The target is a bacterial DAGKc domain-containing protein.

Target sequence: MPGIGVILNPNSKTYKNNPNRMNRMGFIVGDKASCKQTEDLQDLRRVAEEFKTRDVDILAISGGDGTNHCTLTTFFNVYGDKPLPKIAFLRGGTLNTVARALGIKGSSETLLSQLLVKYHEDKPFKTTEGHLMKINDEYGFIFGLGVIYNFMEAYYNGGNPSPLIAGWTLIKSVSSALINGPLACKMFDRFDAEVTVNGKKWPFANYSALYCGSINQLGLDFKVFYTVDKNPGKFHAAGFALPPRNILKYIPKMYMGQPSGCPDLIEEPTSEMTIKLKKPLPYTIDGDMKDPLDTFHITMGPTLTVIVP

Starting binder sequence: MKLYYKLYKNKRFQKYLKEFDKKHKDPFLTQALLVYVFFYFYNSKRIAYKIVKKYNISDEDVKYFRKVGKEIA

This is the structural model for those sequences.
């Protein structure tokens, strides 16, 4: 009997701030699915092996972008050549960028209830393709260095992460950029990198940001990865070498998902991107903050079958 | 930088945000309100208007934020 495997992260802000929600998820599941609370990566690997052996039909993940990233990375490594089950993103994180990009709305409880009812009533699911990138030995939808990482750092340093704090972080960063303040100057610190995309070296010797995504938006509804919608099998690679004040005039097009026209911003769809840094830098994948590396090889990873409304 | 500090430290504005968040119980709608403020005062009123339409932000809330923003700026 295949069934549904459900992953909950008890250490997420959502469940730590609202312990009753964890109990409600358990109540909703009852005996209708395998619901697992995963405390760490070792625990997640054990559950992935269990779900692989049981050949579950649907992997449902309750969490934010970081939980999705860690879960999918672990499951792909455990499953190897075996295809993953259909993915149901139940949300449950702070930003839920991937779920929002796929049009998935509502609470984890509602999404789980609807999933269980549909599955046990043997009703068909609408699906779409979710295209992951492979970043070295990890998998994710969004990768970032420089400004992207530094923005996330400022966001986490602003207190308990929330969509509201993300909005305030944006306003604070722009306000700093207008006056070349210390926050914006540090956020836009240049770093030396050699970047190769589509077999060609990008023209800049240093950058303020290097980033890429296989979904069309970055966060805060900024549709910066807009080329993915019209370029199947590719992700959107981008980078810029701009001081903080100069990026402000390009923000409207970055928000709307349009070519910026900026000569110091390079972007293109691609299936492969190599980044070699002069010194190691920390990076982010789907909002998960990573220890420094100096070399990144980014390719299109596997395609997921994702349940959508 | 004046608008950020004036808004963030304005107790009336912060109270309004808390009430808005409690009323709608959608933290992404509250986030959209702040992104509206960003585009309206710092970058592009056209995009600010599109955010208002996309998220169906009420005329009352828009007028309040414009009034507070003008008083602070």
């Amino acid at each position: 009997m295949p069934g549904i495997g459900v992953i909950l992260n008890p250490n997420s802000k959502t469940y730590k701030n609202n312990p009753n929600r964890m109990n409600r998820m358990g109540f909703i599941v009852g005996d209708k699915a395998s619901c697992k609370q995963t405390e760490d990566l070792q625990d997640l690997r054990r559950v992935a092996e269990e779900f692989k052996t049981r050949d579950v039909d649907i992997l449902a993940i309750s969490g934010g972008d970081g939980t999705n990233h860690c879960t999918l990375t672990t499951f792909f490594n455990v499953y190897g050549d075996k295809p993953l089950p259909k993915i149901a993103f139940l949300r449950g994180g702070t930003l839920n960028t991937v779920a929002r990009a796929l049009g998935i709305k509502g609470s984890s409880e509602t999404l789980l209830s609807q999933l269980l009812v549909k599955y046990h009533e043997d009703k068909p699911f609408k699906t779409t393709e979710g295209h992951l990138m492979k970043i070295n030995d990890e998998y994710g939808f969004i990768f970032g260095l420089g400004v992207i990482y530094n923005f996330m750092e400022a966001y986490y340093n602003g207190g308990n992460p929330s969509p509201l704090i993300a909005g305030w972080t944006l306003i604070k960063s722009v306000s700093s950029a207008l006056i070349n303040g210390p926050l914006a100057c540090k956020m836009f610190d240049r770093f030396d990198a050699e970047v190769t995309v589509n077999g060609k070296k990008w023209p800049f010797a240093n950058y303020s940001a290097l980033y890429c995504g296989s979904i069309n938006q970055l966060g805060l509804d900024f549709k910066v990865f807009y080329t993915v919608d019209k370029n199947p099998g590719k992700f959107h690679a981008a980078g810029f070498a701009l001081p903080p004040r100069n990026i402000l005039k390009y923000i409207p097009k970055m928000y709307m998902g349009q070519p910026s026209g900026c000569p110091d911003l390079i972007e293109e769809p691609t299936s492969e991107m190599t980044i070699k840094l002069k010194k190691p830098l920390p990076y982010t994948i789907d909002g998960d903050m990573k220890d420094p590396l100096d070399t990144f090889h980014i390719t299109m990873g596997p395609t997921l079958t994702v349940i959508v409304p | 930088m004046k608008l950020y500090y004036k808004l963030y430290k304005n107790k009336r504005f912060q109270k309004y945000l808390k009430e808005f968040d409690k009323k709608h119980k959608d933290p992404f709608l509250t986030q959209a309100l702040l992104v509206y403020v960003f585009f309206y005062f710092y970058n592009s009123k056209r995009i600010a208007y599109k955010i208002v339409k996309k998220y169906n932000i009420s005329d009352e809330d828009v007028k309040y934020f414009r009034k507070v923003g003008k008083e602070i700026a």

All structures and binding outcomes here are computer predictions, not measurements.

## Trial 1: Y4I/N43F

In the Y4I/N43F variant, the predicted interaction with the target is weakened. Binder Y4, in helix 1, rests against target W168, I171 and K172, whereas isoleucine reaches only I171. Loop residue F43 gains nonpolar contacts but gives up asparagine's hydrogen bond to the target L248 backbone. Either loss could matter, and the starting design remains the running best.

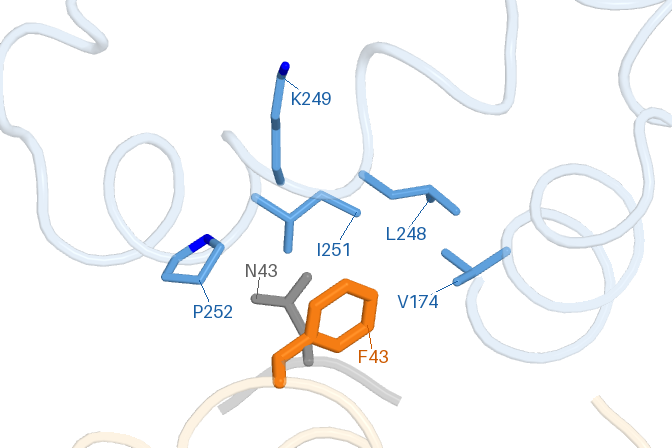
N43F near target V174, L248, I251 and P252, with the old side chain gray, the new one orange and target residues blue. Throughout, dashed lines are the polar contacts of just the one model drawn; the text follows the consensus of the predictions, so the two can differ.

## Trial 2: Q14K/F39N

Where Q14K/F39N is made, predicted affinity falls sharply, and the binder cannot be placed reliably. Binder Q14 only grazes target W168, but F39, in helix 3, lies against target I251 and Y255. Putting a small amide on that hydrophobic patch is the likelier cause. The pair is dropped.

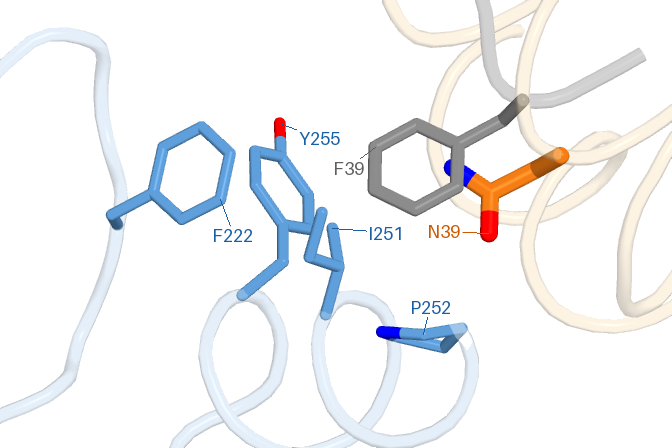
F39N with target F222, I251, P252 and Y255.

## Trial 3: L7K/Q31L

The L7K/Q31L form is predicted to grip the target far less tightly, with no dependable binding geometry. Lysine brings a charge to where binder L7 meets target W168. Leucine cannot reproduce the hydrogen bond from binder Q31 to the target P163 backbone. Both changes plausibly hurt, and neither is kept.

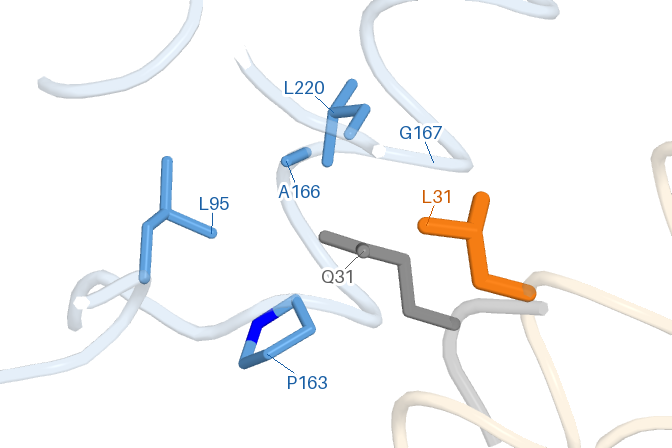
Q31L with target L95, P163 and L220.

## Trial 4: L34M/F38W

L34M/F38W is predicted to weaken binding greatly, leaving the arrangement of the complex uncertain. Binder L34 nestles among target L164, G167, W168 and I171, while F38, a turn along helix 3, covers target I171 and V174. Both replacements are hydrophobic, so their failure suggests that shape matters here too. The running best stands.

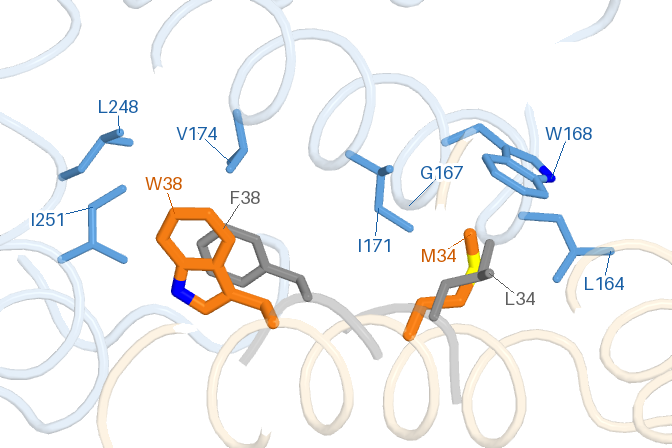
L34M/F38W with target L164, G167, W168, I171 and V174.

## Trial 5: M1Y/I47E

If M1Y/I47E is introduced, binding is expected to weaken greatly. No reliable complex emerges. Binder M1 touches target S175, and I47, in helix 4, sits against target P252, Y255 and M256. Burying glutamate on that nonpolar surface would be costly, although the bulkier terminal tyrosine may contribute. Both changes are discarded.

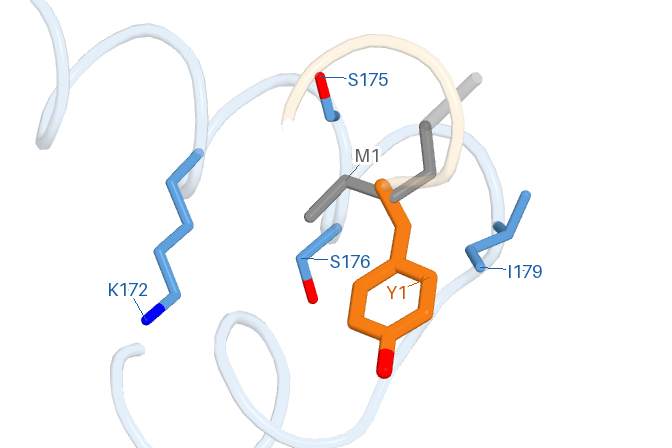
M1Y with target K172, S175, S176 and I179.

## Trial 6: F38R/S44L

In the F38R/S44L variant, the modelled interaction is much weaker, and the binder's placement is unresolved. Binder S44 only brushes target P252, so suspicion falls on arginine, whose charge finds no partner in target I171 or V174. The starting design is retained.

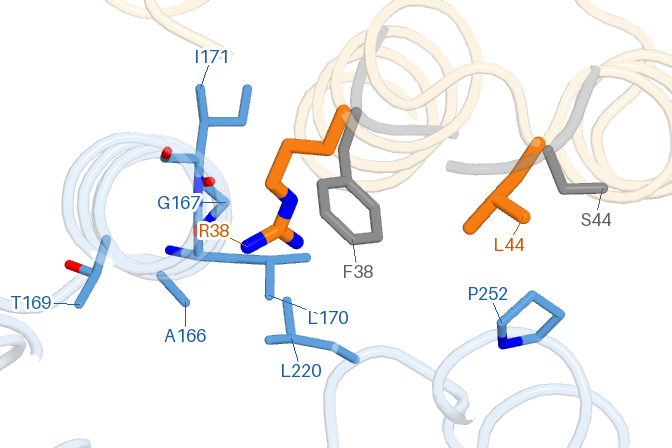
F38R/S44L laid onto the earlier design's pose, with target L170, I171, L220 and P252.

## Trial 7: N43S/K54E

Where N43S/K54E is made, predicted affinity slips. The shorter serine loses binder N43's hydrogen bond to target L248. In helix 4, glutamate trades lysine's salt bridge with target D221 for one with target K223, relieving a like-charge encounter. The new pairing apparently fails to offset the losses, and the variant is set aside.

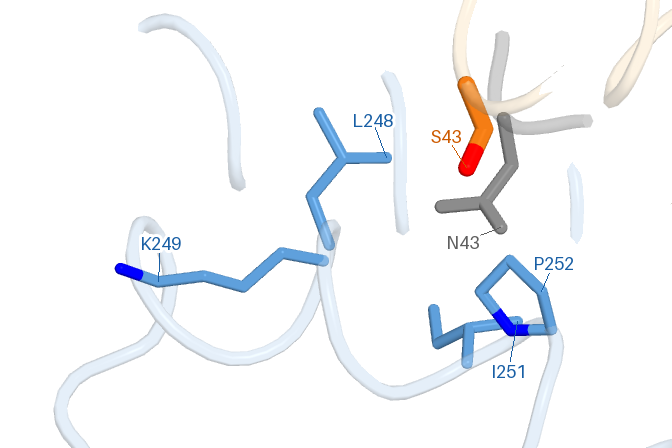
N43S with target L248, K249, I251 and P252.

## Trial 8: Q31N/L34I

The Q31N/L34I form is predicted to grip less tightly, and it docks differently. Binder N31 hydrogen-bonds to the backbone of target L220 instead of P163. I34 touches only target P163, abandoning leucine's seat around G167. These conservative changes suggest that reach and branching help position helix 3. Neither is carried forward.

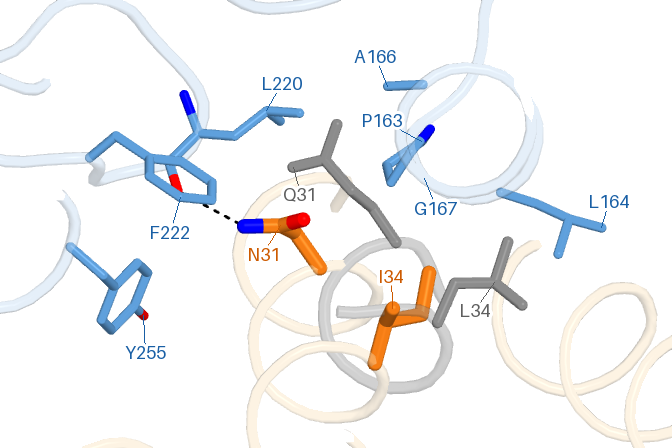
Q31N/L34I with target P163, L164, G167 and L220.

## Trial 9: V35I/I47F

V35I/I47F is predicted to strengthen binding greatly. Binder V35, in helix 3, scarcely reaches target L170, and isoleucine's extra carbon closes the gap. F47 retains contact with target P252 and Y255 while exchanging M256 for I251. Binder F39 also shifts from target I251 to V174, and K54 settles against target Y255. Fuller hydrophobic packing probably explains the gain, though the two contributions cannot be separated. This variant becomes the running best.

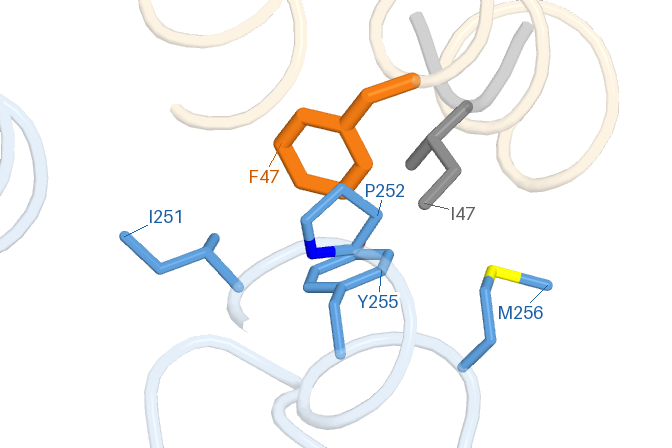
I47F with target I251, P252, Y255 and M256.

## Trial 10: M1L/F47L

If M1L/F47L is introduced, binding is expected to weaken greatly. Binder M1 now spans target S175, S176 and I179; leucine loses I179 despite adding a backbone hydrogen bond with S175. L47 exchanges target I251 for M256, and the new contacts of binder F39 and K54 vanish. This reversal suggests that the ring at 47 supports its neighbors, so the running best is unchanged.

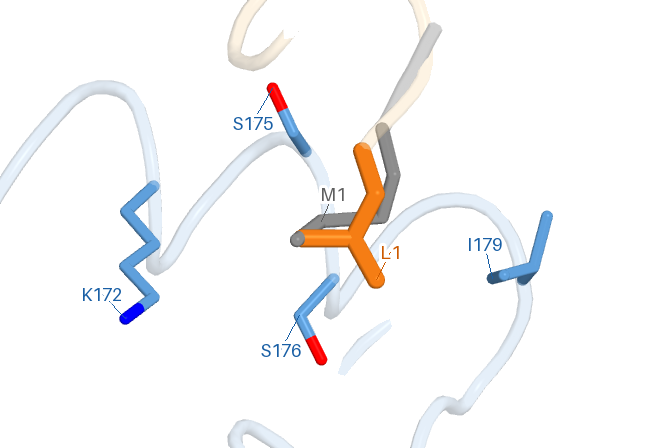
M1L with target S175, S176 and I179.

## Trial 11: M1F/F28L

In the M1F/F28L variant, the predicted interaction is greatly weakened. Binder F1 also misses target I179, perhaps lacking methionine's flexibility. Early in helix 3, binder F28 touches target L95, R100 and P163, but leucine falls short of L95. The interface thins at both sites, and the pair is rejected.

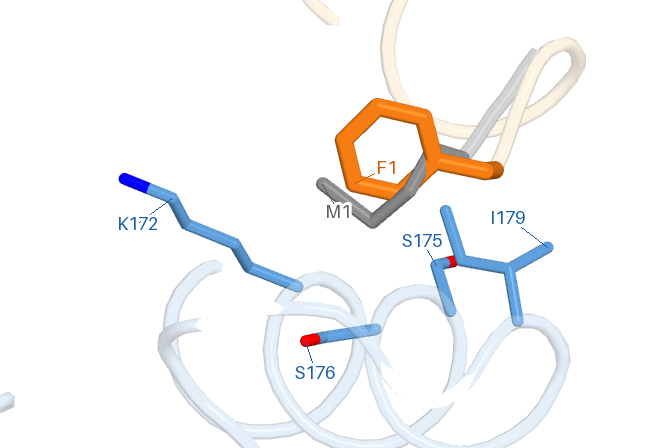
M1F with target S175, S176 and I179.

## Trial 12: Q14V/F28L

Where Q14V/F28L is made, predicted affinity drops steeply. Binder V14 loses only a marginal contact with target W168, while L28 again misses target L95. Contacts from binder F39, F47 and K54 also lapse. The repeated decline implicates F28L without isolating it, and the running best holds.

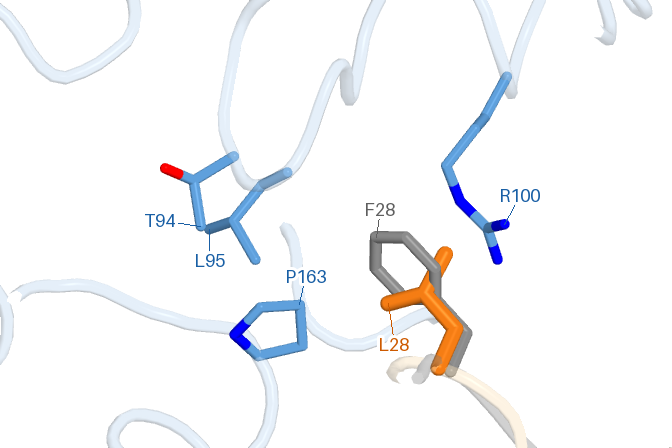
F28L with target L95, R100 and P163.

## Trial 13: Y4F/Y8F

The Y4F/Y8F form is predicted to grip far less tightly. Both binder rings still meet target W168, though F4 trades target K172 for S175. Farther away, binder L34, F39 and F47 each lose a contact. Neither tyrosine hydroxyl shows a hydrogen bond to the target, so the contacts do not readily explain so large a decline. Both tyrosines stay.

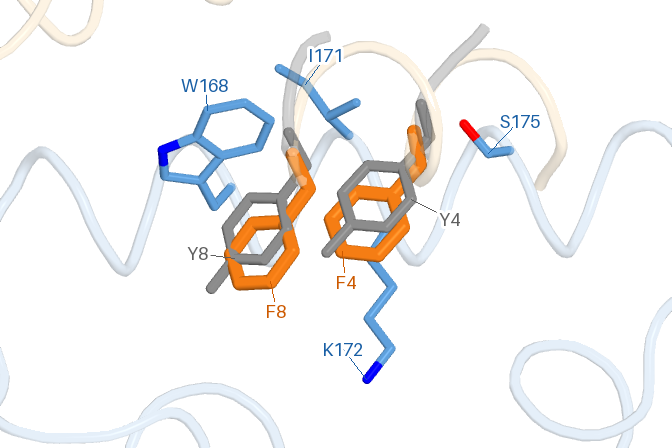
Y4F/Y8F with target W168, I171, K172 and S175.

## Trial 14: I51V/K54R

I51V/K54R is predicted to strengthen binding. Binder V51 preserves isoleucine's contact with target Y255. Whereas K54 in the running best only leans on Y255, arginine hydrogen-bonds to the backbones of target D221 and Y255 and lies along D221 and K223. Its branched guanidinium group probably supplies the gain, despite the nearby positive charge of K223, though valine may help. Both changes join the running best.

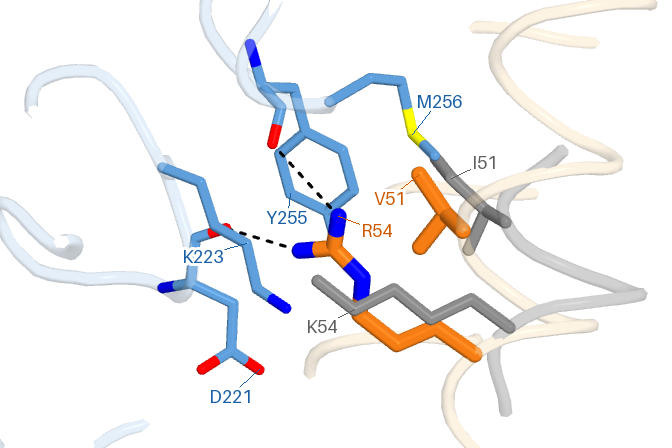
I51V/K54R with target D221, K223 and Y255.

## Trial 15: Y4I/F28Q

If Y4I/F28Q is introduced, binding is expected to weaken greatly. Binder I4 again loses target W168 and K172, and binder L7 also leaves W168. Q28 keeps target R100 and P163 and hydrogen-bonds to the L95 backbone. Loosening around helix 1 seems the likelier cause, and the variant is dropped.

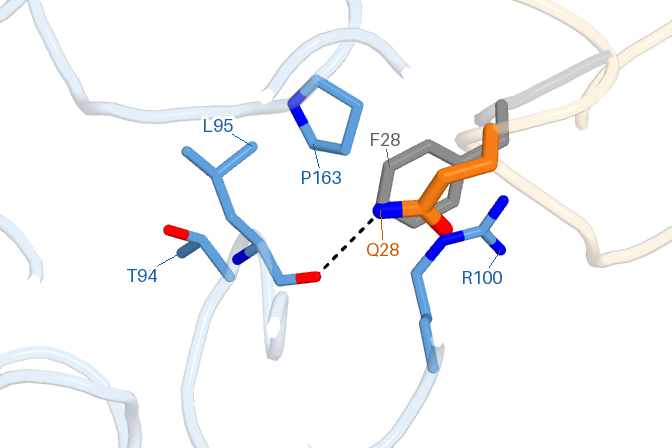
F28Q with target L95, R100 and P163.

## Trial 16: Y4I/K50E

In the Y4I/K50E variant, the modelled interaction is much weaker. Binder E50 touches target M256 as lysine does, but I4 merely skims target S175 and L178. Binder L7 loses target W168 once more, suggesting that the tyrosine holds helix 1 in place. The running best stands.

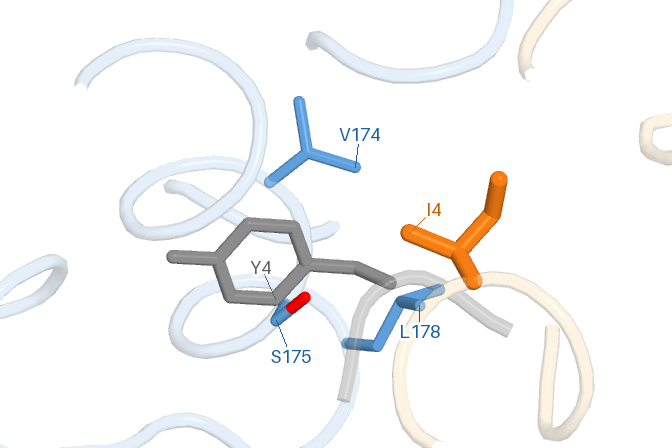
Y4I near target V174, S175 and L178, with the old binder laid onto the new pose.

## Trial 17: F28Q/N43F

Where F28Q/N43F is made, predicted affinity is roughly preserved. Binder Q28 again hydrogen-bonds to the target L95 backbone. N43 has no persistent contact in the running best, and phenylalanine adds target I251 and P252, while binder L17, T30 and I35 lose contacts. Each change may be tolerated, or one may offset the other. Neither is adopted.

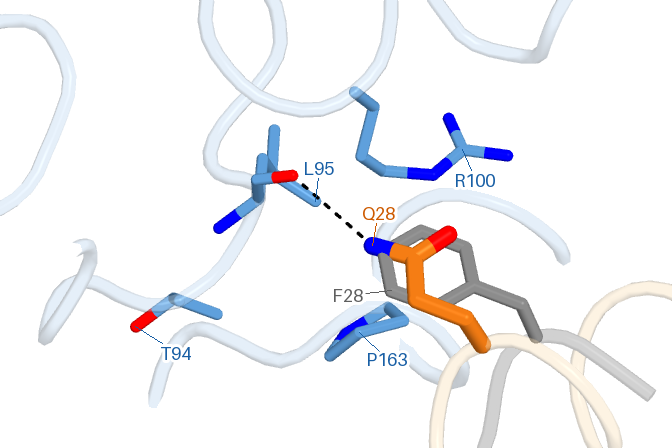
F28Q with target L95, R100 and P163.

## The final design

The best design overall is V35I/I47F/I51V/K54R, predicted to bind far better than the start and with a confidently modelled interface.

Final binder sequence: MKLYYKLYKNKRFQKYLKEFDKKHKDPFLTQALLIYVFFYFYNSKRFAYKVVKRYNISDEDVKYFRKVGKEIA

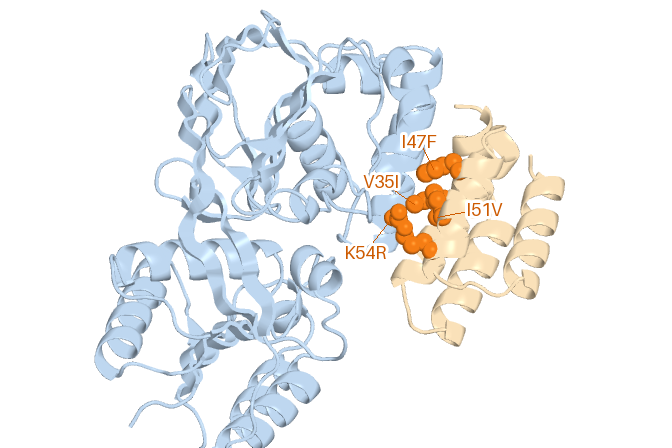
The final complex, with the target pale blue, the binder pale orange and side chains that differ from the start as orange spheres.

The predictions favor close hydrophobic coverage of the target helix from P163 to I179. Binder Y4, supported by L7 and Y8, covers target W168, while L34, I35, F38 and F39 fit along G167, L170, I171 and V174. Flexible methionine suits binder position 1, and an aromatic ring at 47 suits target I251, P252 and Y255.

Polar side chains are favored where they reach the target backbone: glutamine at 31 for P163, and arginine at 54 for D221 and Y255. Position 28 appears to need contact with target L95, through phenylalanine or possibly glutamine.

Because every change is tested in a pair, individual assignments remain inferences. The predictions discourage charges at binder positions 7, 38 and 47, a small polar residue at 39, and leucine at 28. They also caution against seemingly mild replacements of Y4, Y8, Q31, L34 and F38, where exact shape appears to count.